# Interface edits in a minibinder against a Prevotella DUF3256 protein

The target is a DUF3256 domain-containing protein from Prevotella.

Target sequence: MKKIFLILLVSFSLLPLNAQNMRQIWLEMPDSIVPYLNRSLRTELADYVTMGMKSEVMNALRDTTRIEKLTDDYILVQLSNATKLEIKSLDASTIVMVQTWCGPLAESKLSLFSNNWEAKPLNIDVSPIFVKPDTMSQQRYSELLDMANITMNEFQLSVKDNSLTIKYSVPLLSSTDKKEMQAILRQRKLNWNGTTFK

Starting binder: MRDMIPDLKTKEKVEEFAILAIEKMEEALKNNGSKEEIEELEDFQSVFIYWSVKVGDNGLDDFLLYILKMRKLVKKLN

In silico complex, binder last:
């Protein structure tokens, strides 16, 4: 019993550290993914977090980049005033990356990589869900659906689990139409299943 | 309002839209544009982002300096 427990502890401690922590994933990110934030700047940002300092640098676009959160499997980076980046290690083989560009409304791009930053295919259904409230007429609902010919997608990763939240918005609406559009759009929460978010 | 959404299916059209939007934002700043005009100009950022992500080889990163300039101008307008 005691010898078996010791063997299991030694075996556990000898497991390869192939599940990279987020610091290593961040440092090993190819410069081509964020060309204005090279490895030297990414190293400086991560070191500030380790030292308990404000994690902030001037990037090559002469804008400020900040790490807002860094955990063992998640990073949130404010790349510039207009853009943010989220990366999460979903499992031993898969990293998800969300790039978000922000105006009054936001649009995101979702990418999968191996832990060595090799691109992986992703087939995901990001279609918006519309639901008519009981208080809204069918005519008004149909009018709002016609306005939603362009729908912007804002993706957000979770720090605590492997979920993806999708918030939808429609540009160029009056204040009244915007409020009513928000009332019929439903955000989605999808969960990682080993190959995609569903 | 929907009649104002241009179909920007090429990089050239997206760049032309950005230059026009920036020019209008600069003009509104110079001339103290109305609240309604400023709200419309803010929404142009969202339209620009949407099309940039769709037509850019690297998404919006091909157009990143335009959006950074738009955000600075809109901030000054408010």
């Amino acid at each position: 019993m005691k010898k078996i427990f010791l063997i299991l502890l030694v075996s556990f401690s000898l497991l390869p550290l192939n599940a990279q922590n987020m610091r290593q994933i961040w440092l090993e990110m190819p410069d081509s993914i964020v060309p204005y934030l090279n490895r030297s700047l990414r190293t400086e940002l991560a070191d500030y977090v380790t030292m308990g300092m404000k994690s902030e640098v001037m990037n090559a676009l002469r804008d400020t980049t900040r790490i807002e959160k860094l955990t063992d499997d998640y990073i949130l980076v404010q790349l510039s005033n207009a853009t943010k980046l989220e990366i999460k290690s979903l499992d031993a083989s898969t990293i998800v990356m969300v790039q978000t560009w922000c105006g009054p409304l936001a649009e995101s791009k979702l990418s999968l990589f191996s832990n060595n930053w090799e691109a992986k295919p992703l087939n995901i259904d990001v279609s918006p869900i519309f639901v008519k409230p009981d208080t809204m007429s069918q005519q008004r609902y149909s009018e709002l659906l016609d306005m939603a010919n362009i729908t912007m997608n804002e993706f957000q990763l979770s720090v605590k689990d492997n979920s993806l939240t999708i918030k939808y918005s429609v540009p160029l609406l009056s204040s009244t139409d915007k409020k009513e559009m928000q009332a019929i759009l439903r955000q989605r929460k999808l969960n990682w299943n080993g190959t995609t978010f569903k | 309002m929907r009649d104002m959404i241009p179909d920007l299916k090429t990089k050239e059209k997206v760049e032309e839209f950005a230059i026009l939007a920036i020019e209008k934002m600069e003009e509104a700043l110079k001339n103290n544009g109305s609240k309604e005009e400023i709200e419309e100009l803010e929404d142009f950022q969202s339209v620009f982002i949407y099309w940039s992500v769709k037509v850019g080889d690297n998404g919006l990163d091909d157009f990143l300096l335009y959006i950074l300039k738009m955000r600075k101008l809109v901030k000054k307008l408010n």

All structures and effects on binding here are computed predictions, not measurements.

## Ile49 to Val

The binder's Ile49, on helix 2, touches the target's Trp101, Cys102, Glu107 and Met152. Our model estimates that shortening it to Val boosts binding, and the edit enters the parent sequence. Val keeps only the Trp101 and Met152 contacts, so a smaller hydrophobic group may simply fit better.

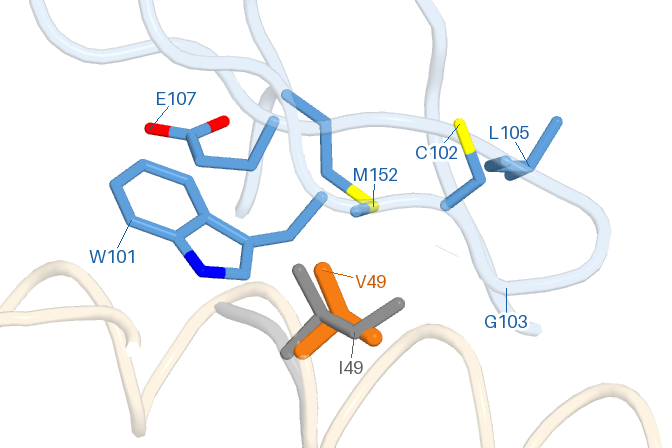
Ile49 to Val (old side chain gray, new orange), with target residues in blue, including Trp101 and Met152. Each close-up shows one of several predicted models, with close polar atoms joined by dashes; the discussion ignores those that don't recur across predictions.

## Trp51 to Phe

Trp51, also on helix 2, rests against the target's Ile150. The Phe variant is likely to bind far more avidly than the parent sequence, and is carried forward. Phe still meets Ile150, while the binder's Asp43 gains a hydrogen bond to the target's Leu172 backbone and binder Tyr50 reaches target Glu107. The smaller ring probably lets the helix seat better.

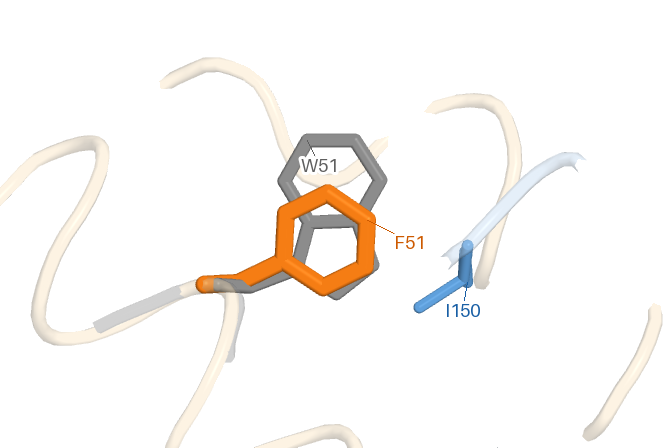
Trp51 to Phe, beside the target's Ile150.

## Val53 to Asn

Val53 on helix 2 lies against the target's Trp101 and Glu107. In our computational screen, Asn here is predicted to weaken binding sharply. It only grazes target residues 107 to 109 and leaves Trp101, suggesting that an amide cannot replace nonpolar contact with that ring.

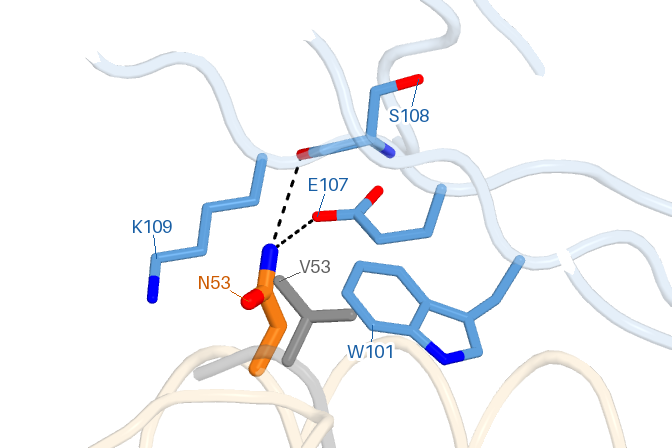
Val53 to Asn, with the target's Trp101, Glu107, Ser108 and Lys109.

## Arg71 to Ile

Arg71, on helix 3, hydrogen-bonds to the target's Asn81 and touches Ala82. The binder bearing Ile is expected to hold far less well than the parent sequence. Ile finds no stable partner, and the binder's Leu64 and Ile67 lose their contacts too. A hydrophobic replacement may unsettle this helix's placement.

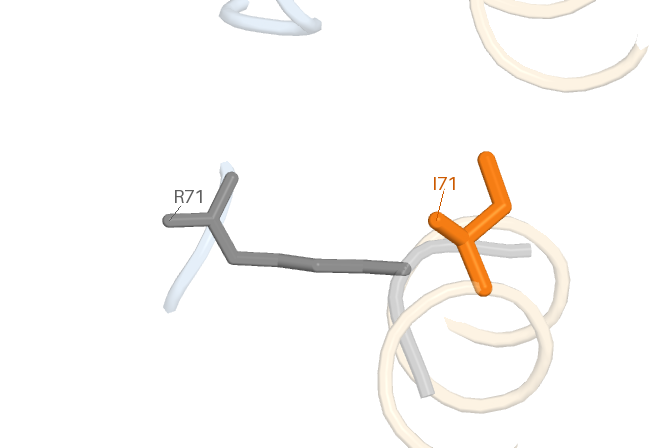
Arg71 to Ile, with the old binder superposed on the new pose.

## Gln45 to Lys

Gln45 on helix 2 sits against the target's loop at Gly103 and Pro104. Our model estimates that Lys greatly diminishes binding. No reliable pose emerges, so contacts cannot tell us whether charge or length is responsible.

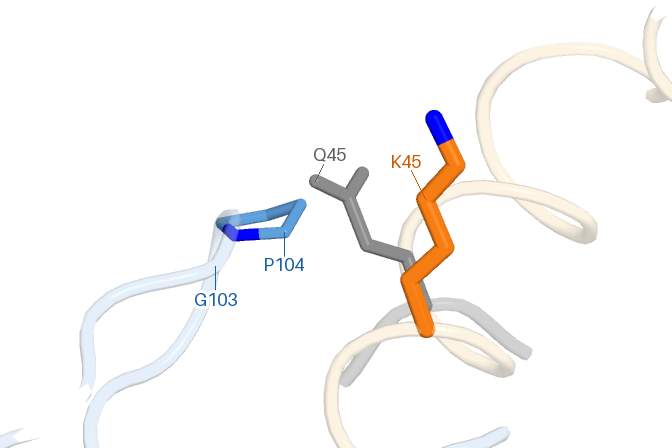
Gln45 to Lys, near the target's Gly103 and Pro104.

## Tyr50 to Glu

Tyr50 on helix 2 spans the target's Glu107, Ile150 and Met152. The Glu variant is likely to bind far less avidly than the parent sequence. Its placement is uncertain, but losing the ring plausibly uncovers hydrophobic surface while putting a negative charge near Glu107.

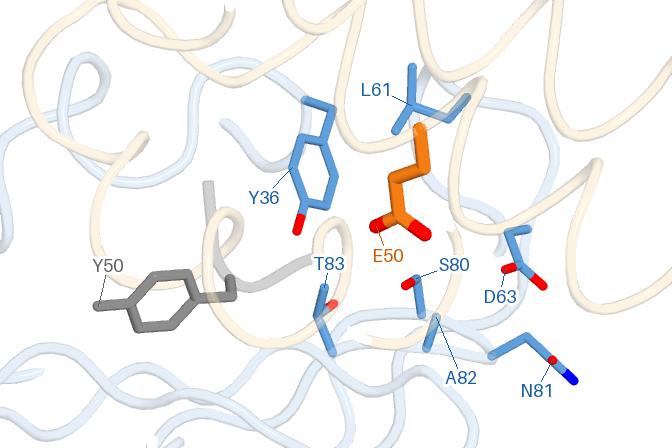
Tyr50 to Glu, overlaid on the earlier pose, with target residues including Tyr36, Leu61 and Asn81.

## Arg71 to Tyr

This edit puts a ring where the binder's Arg71 meets the target's Asn81 and Ala82. In our screen, Tyr is predicted to weaken binding severely. It contacts the target's Pro104 instead, the pose shifts, and binder Asp43 loses its hydrogen bond. The ring may be too bulky for the original site.

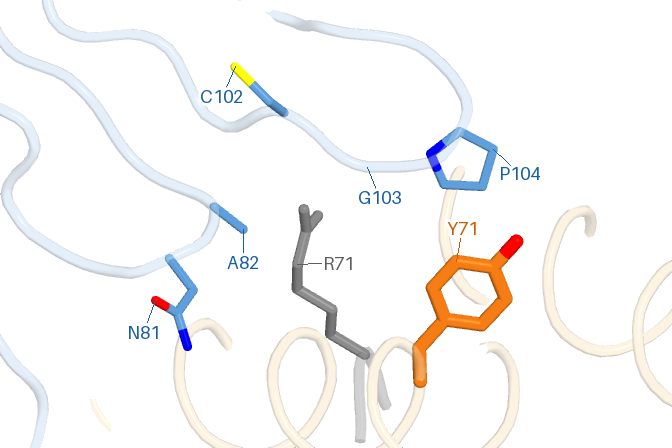
Arg71 to Tyr, with the target's Asn81, Ala82 and Pro104.

## Leu60 to Gly

Leu60, in a binder loop, leans on the target's Trp101. The binder bearing Gly is predicted to stick better than the parent sequence, so the edit stays. Gly hardly reaches Trp101, but neighboring Asp61 now lies against that residue and hydrogen-bonds to it. Removing the side chain probably gives the loop the room or flexibility to do this.

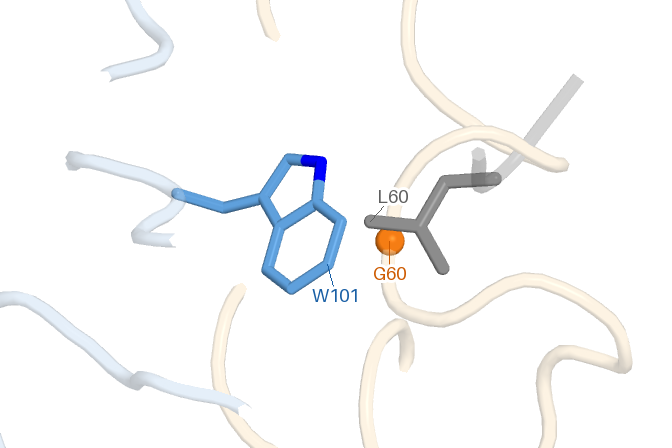
Leu60 to Gly, beside the target's Trp101.

## Asn58 to Glu

Asn58, in the same loop, only brushes the target's Trp101. Our model estimates that Glu leaves binding about the same, and Asn stays. Glu skims Trp101 and the target's Lys109, apparently too loosely to form a useful charge pair.

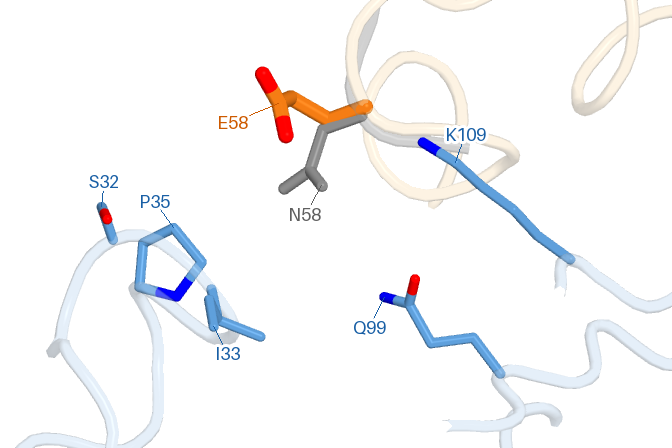
Asn58 to Glu, with target residues including Ile33, Gln99 and Lys109.

## Asp43 to Asn

Asp43 on helix 2 touches the target's Leu172 and hydrogen-bonds to its backbone. The Asn variant is likely to bind about as well as the parent sequence, and is not adopted. Both interactions survive, suggesting that the charge is dispensable.

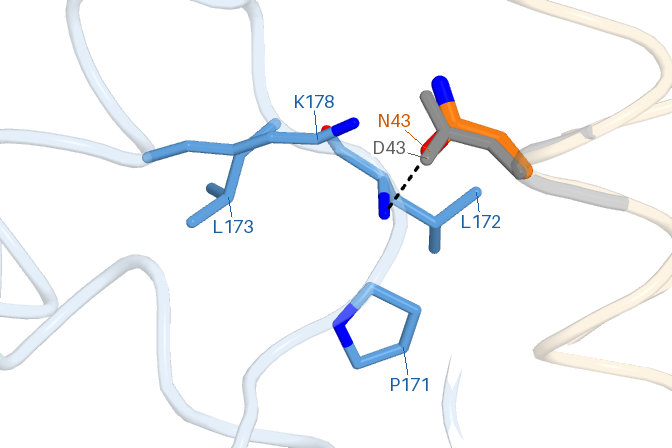
Asp43 to Asn, near the target's Pro171, Leu172 and Leu173.

## Arg71 to Lys

The binder's Arg71 still bonds to the target's Asn81 backbone and touches Asn81 and Ala82. In our screen, Lys is predicted to leave binding essentially unchanged, so Arg remains. Lys reproduces these contacts, as seems reasonable for another long, flexible hydrogen-bond donor.

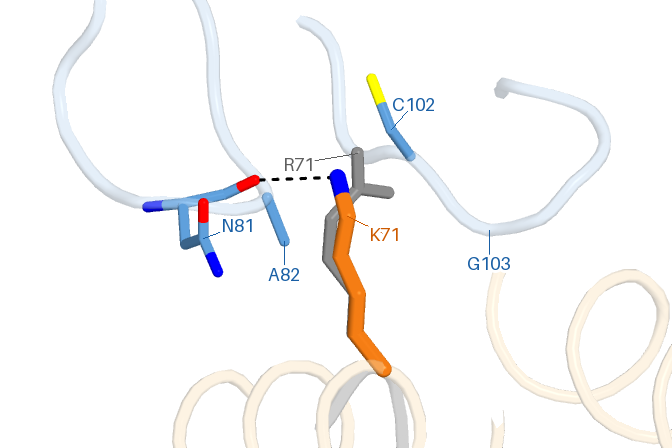
Arg71 to Lys, beside the target's Asn81 and Ala82.

## Arg71 to Pro

Here Pro replaces the helix 3 arginine that faces the target's Asn81 and Ala82. This binder is expected to stick far worse than the parent sequence. Pro makes no lasting contact, the pose shifts, and binder Asp61 lets go of target Trp101. Lacking a backbone amide hydrogen, proline may distort the helix.

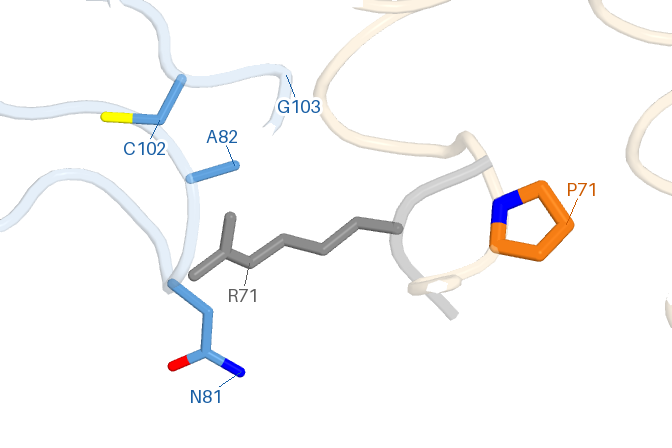
Arg71 to Pro, with the target's Asn81, Ala82, Cys102 and Gly103.

## Gly60 to Tyr

The binder's Gly60 makes only glancing contact with the target's Trp101. Our model estimates that Tyr diminishes binding. The ring finds no steady partner, and binder Asp61 loses its hold on Trp101. As with Leu, a large side chain seems to prevent that loop arrangement.

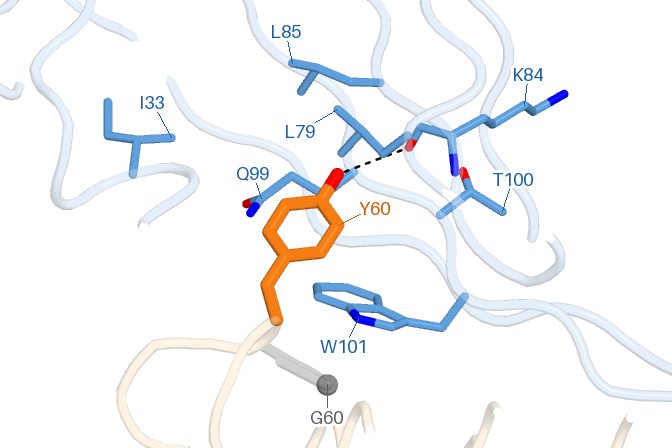
Gly60 to Tyr, with the old binder superposed on the new pose, near the target's Ile33, Gln99 and Trp101.

## Ser46 to Asn

Ser46 on helix 2 hydrogen-bonds to the target's Leu105 backbone and touches Met152. The Asn variant is likely to match the parent sequence, which keeps Ser. Asn preserves these contacts and adds target Pro104, but the binder's Phe44 and Val47 each lose a contact, perhaps offsetting the gain.

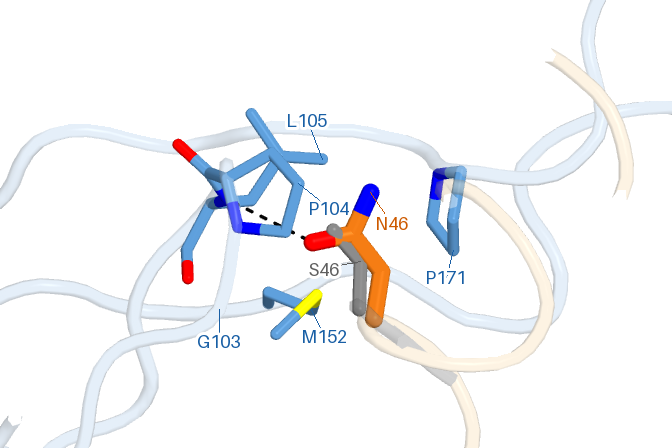
Ser46 to Asn, with the target's Pro104, Leu105 and Met152.

## Glu42 to Gln

Glu42 on helix 2 rests on the target's Pro104. In our screen, Gln is predicted to make little difference, and is not retained. It touches the same proline, so that contact probably does not depend on charge.

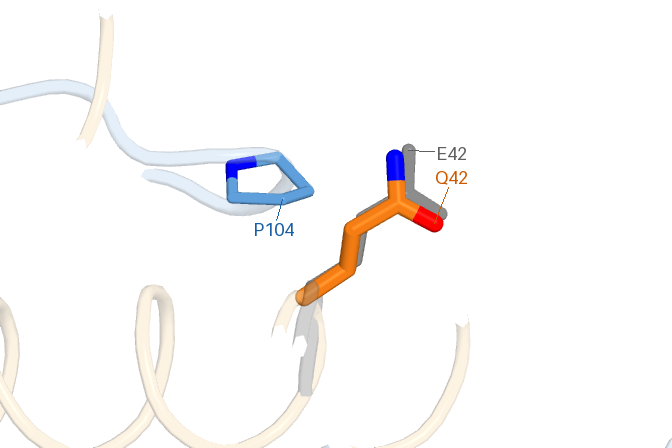
Glu42 to Gln, beside the target's Pro104.

## Asp43 to Ser

This edit shortens the binder side chain that hydrogen-bonds to the target's Leu172. The binder bearing Ser is expected to hold about as well as the parent sequence, and Asp stays. Ser touches Leu172 without the bond, which therefore seems to contribute little.

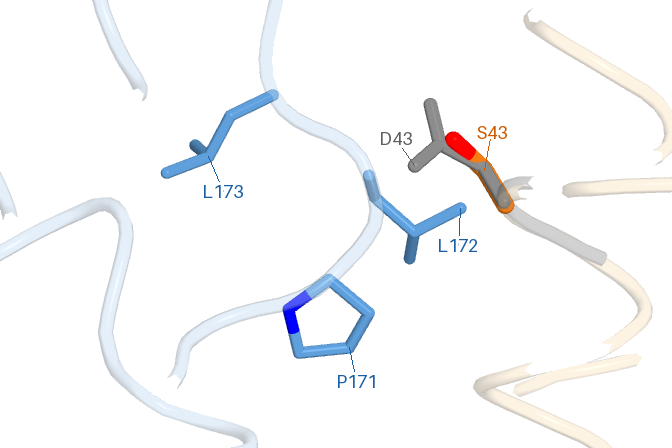
Asp43 to Ser, near the target's Pro171, Leu172 and Leu173.

## Arg71 to Thr

Thr is much shorter than the binder's Arg71, which reaches the target's Asn81 and Ala82. Our model estimates no real change in binding, and Arg is kept. Thr merely grazes those residues and Cys102, without the hydrogen bond. Losing that bond therefore cannot alone explain Ile, Tyr and Pro; their hydrophobicity or shape may matter more.

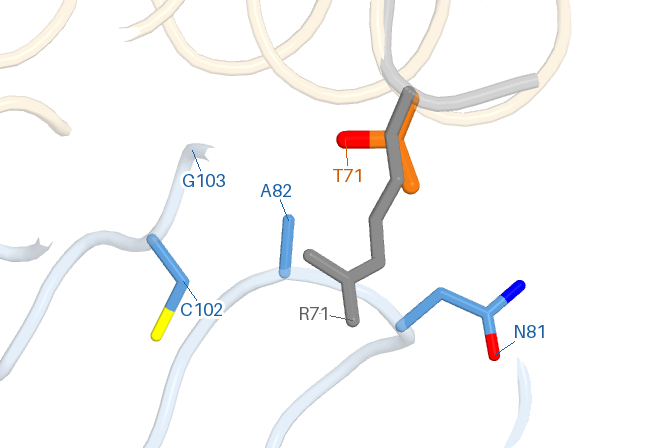
Arg71 to Thr, with the target's Asn81, Ala82 and Cys102.

## Glu42 to Asn

Asn shortens and neutralizes the binder's Glu42, which lies against the target's Pro104. This variant is likely to bind about as avidly as the parent sequence, which stands. The proline contact persists, suggesting some freedom in length as well as charge.

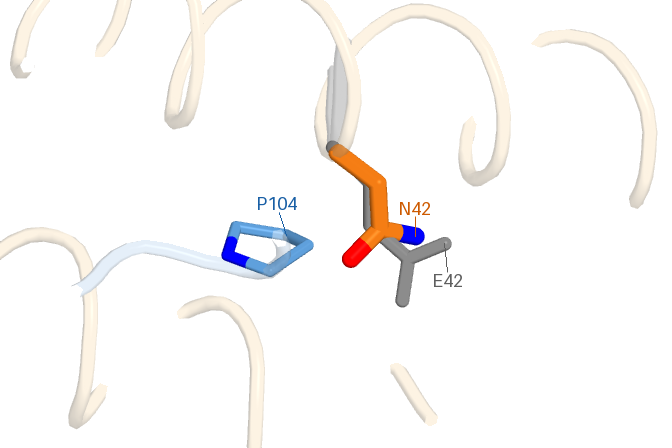
Glu42 to Asn, beside the target's Pro104.

## Ile49 to Val, Trp51 to Phe and Leu60 to Gly together

The best design carries these three edits. It is predicted to bind far better than the start, with a confidently modelled interface.

Final binder: MRDMIPDLKTKEKVEEFAILAIEKMEEALKNNGSKEEIEELEDFQSVFVYFSVKVGDNGGDDFLLYILKMRKLVKKLN

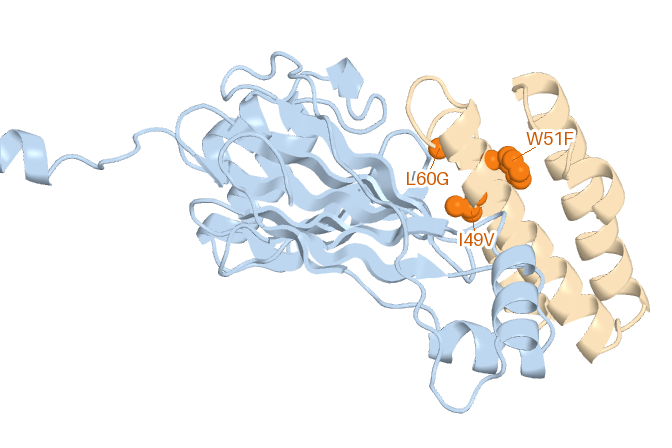
The final complex, with the target pale blue, the binder pale orange and the changed side chains as orange spheres.

The predictions favor a binder whose helix 2 covers the target's Trp101, Ile150, Met152 and Leu172 with well-fitted, largely nonpolar contacts. Binder position 49 prefers Val to Ile, and 51 strongly prefers Phe to Trp, so extra bulk is no guarantee of a better fit. Gln45, Tyr50 and Val53 are worth keeping, although each is compared with only one replacement: Lys, Glu and Asn, respectively, are all predicted to be very costly.

In the binder's loop, the models favor Gly60 over large side chains, apparently freeing Asp61 to engage the target's Trp101. On helix 3, Leu64, Ile67 and Leu68 supply nonpolar contacts, while position 71 accepts polar Arg, Lys or Thr and should avoid Ile, Tyr and Pro. Binder positions 42, 43 and 46 tolerate the polar alternatives tried, with no predicted gain.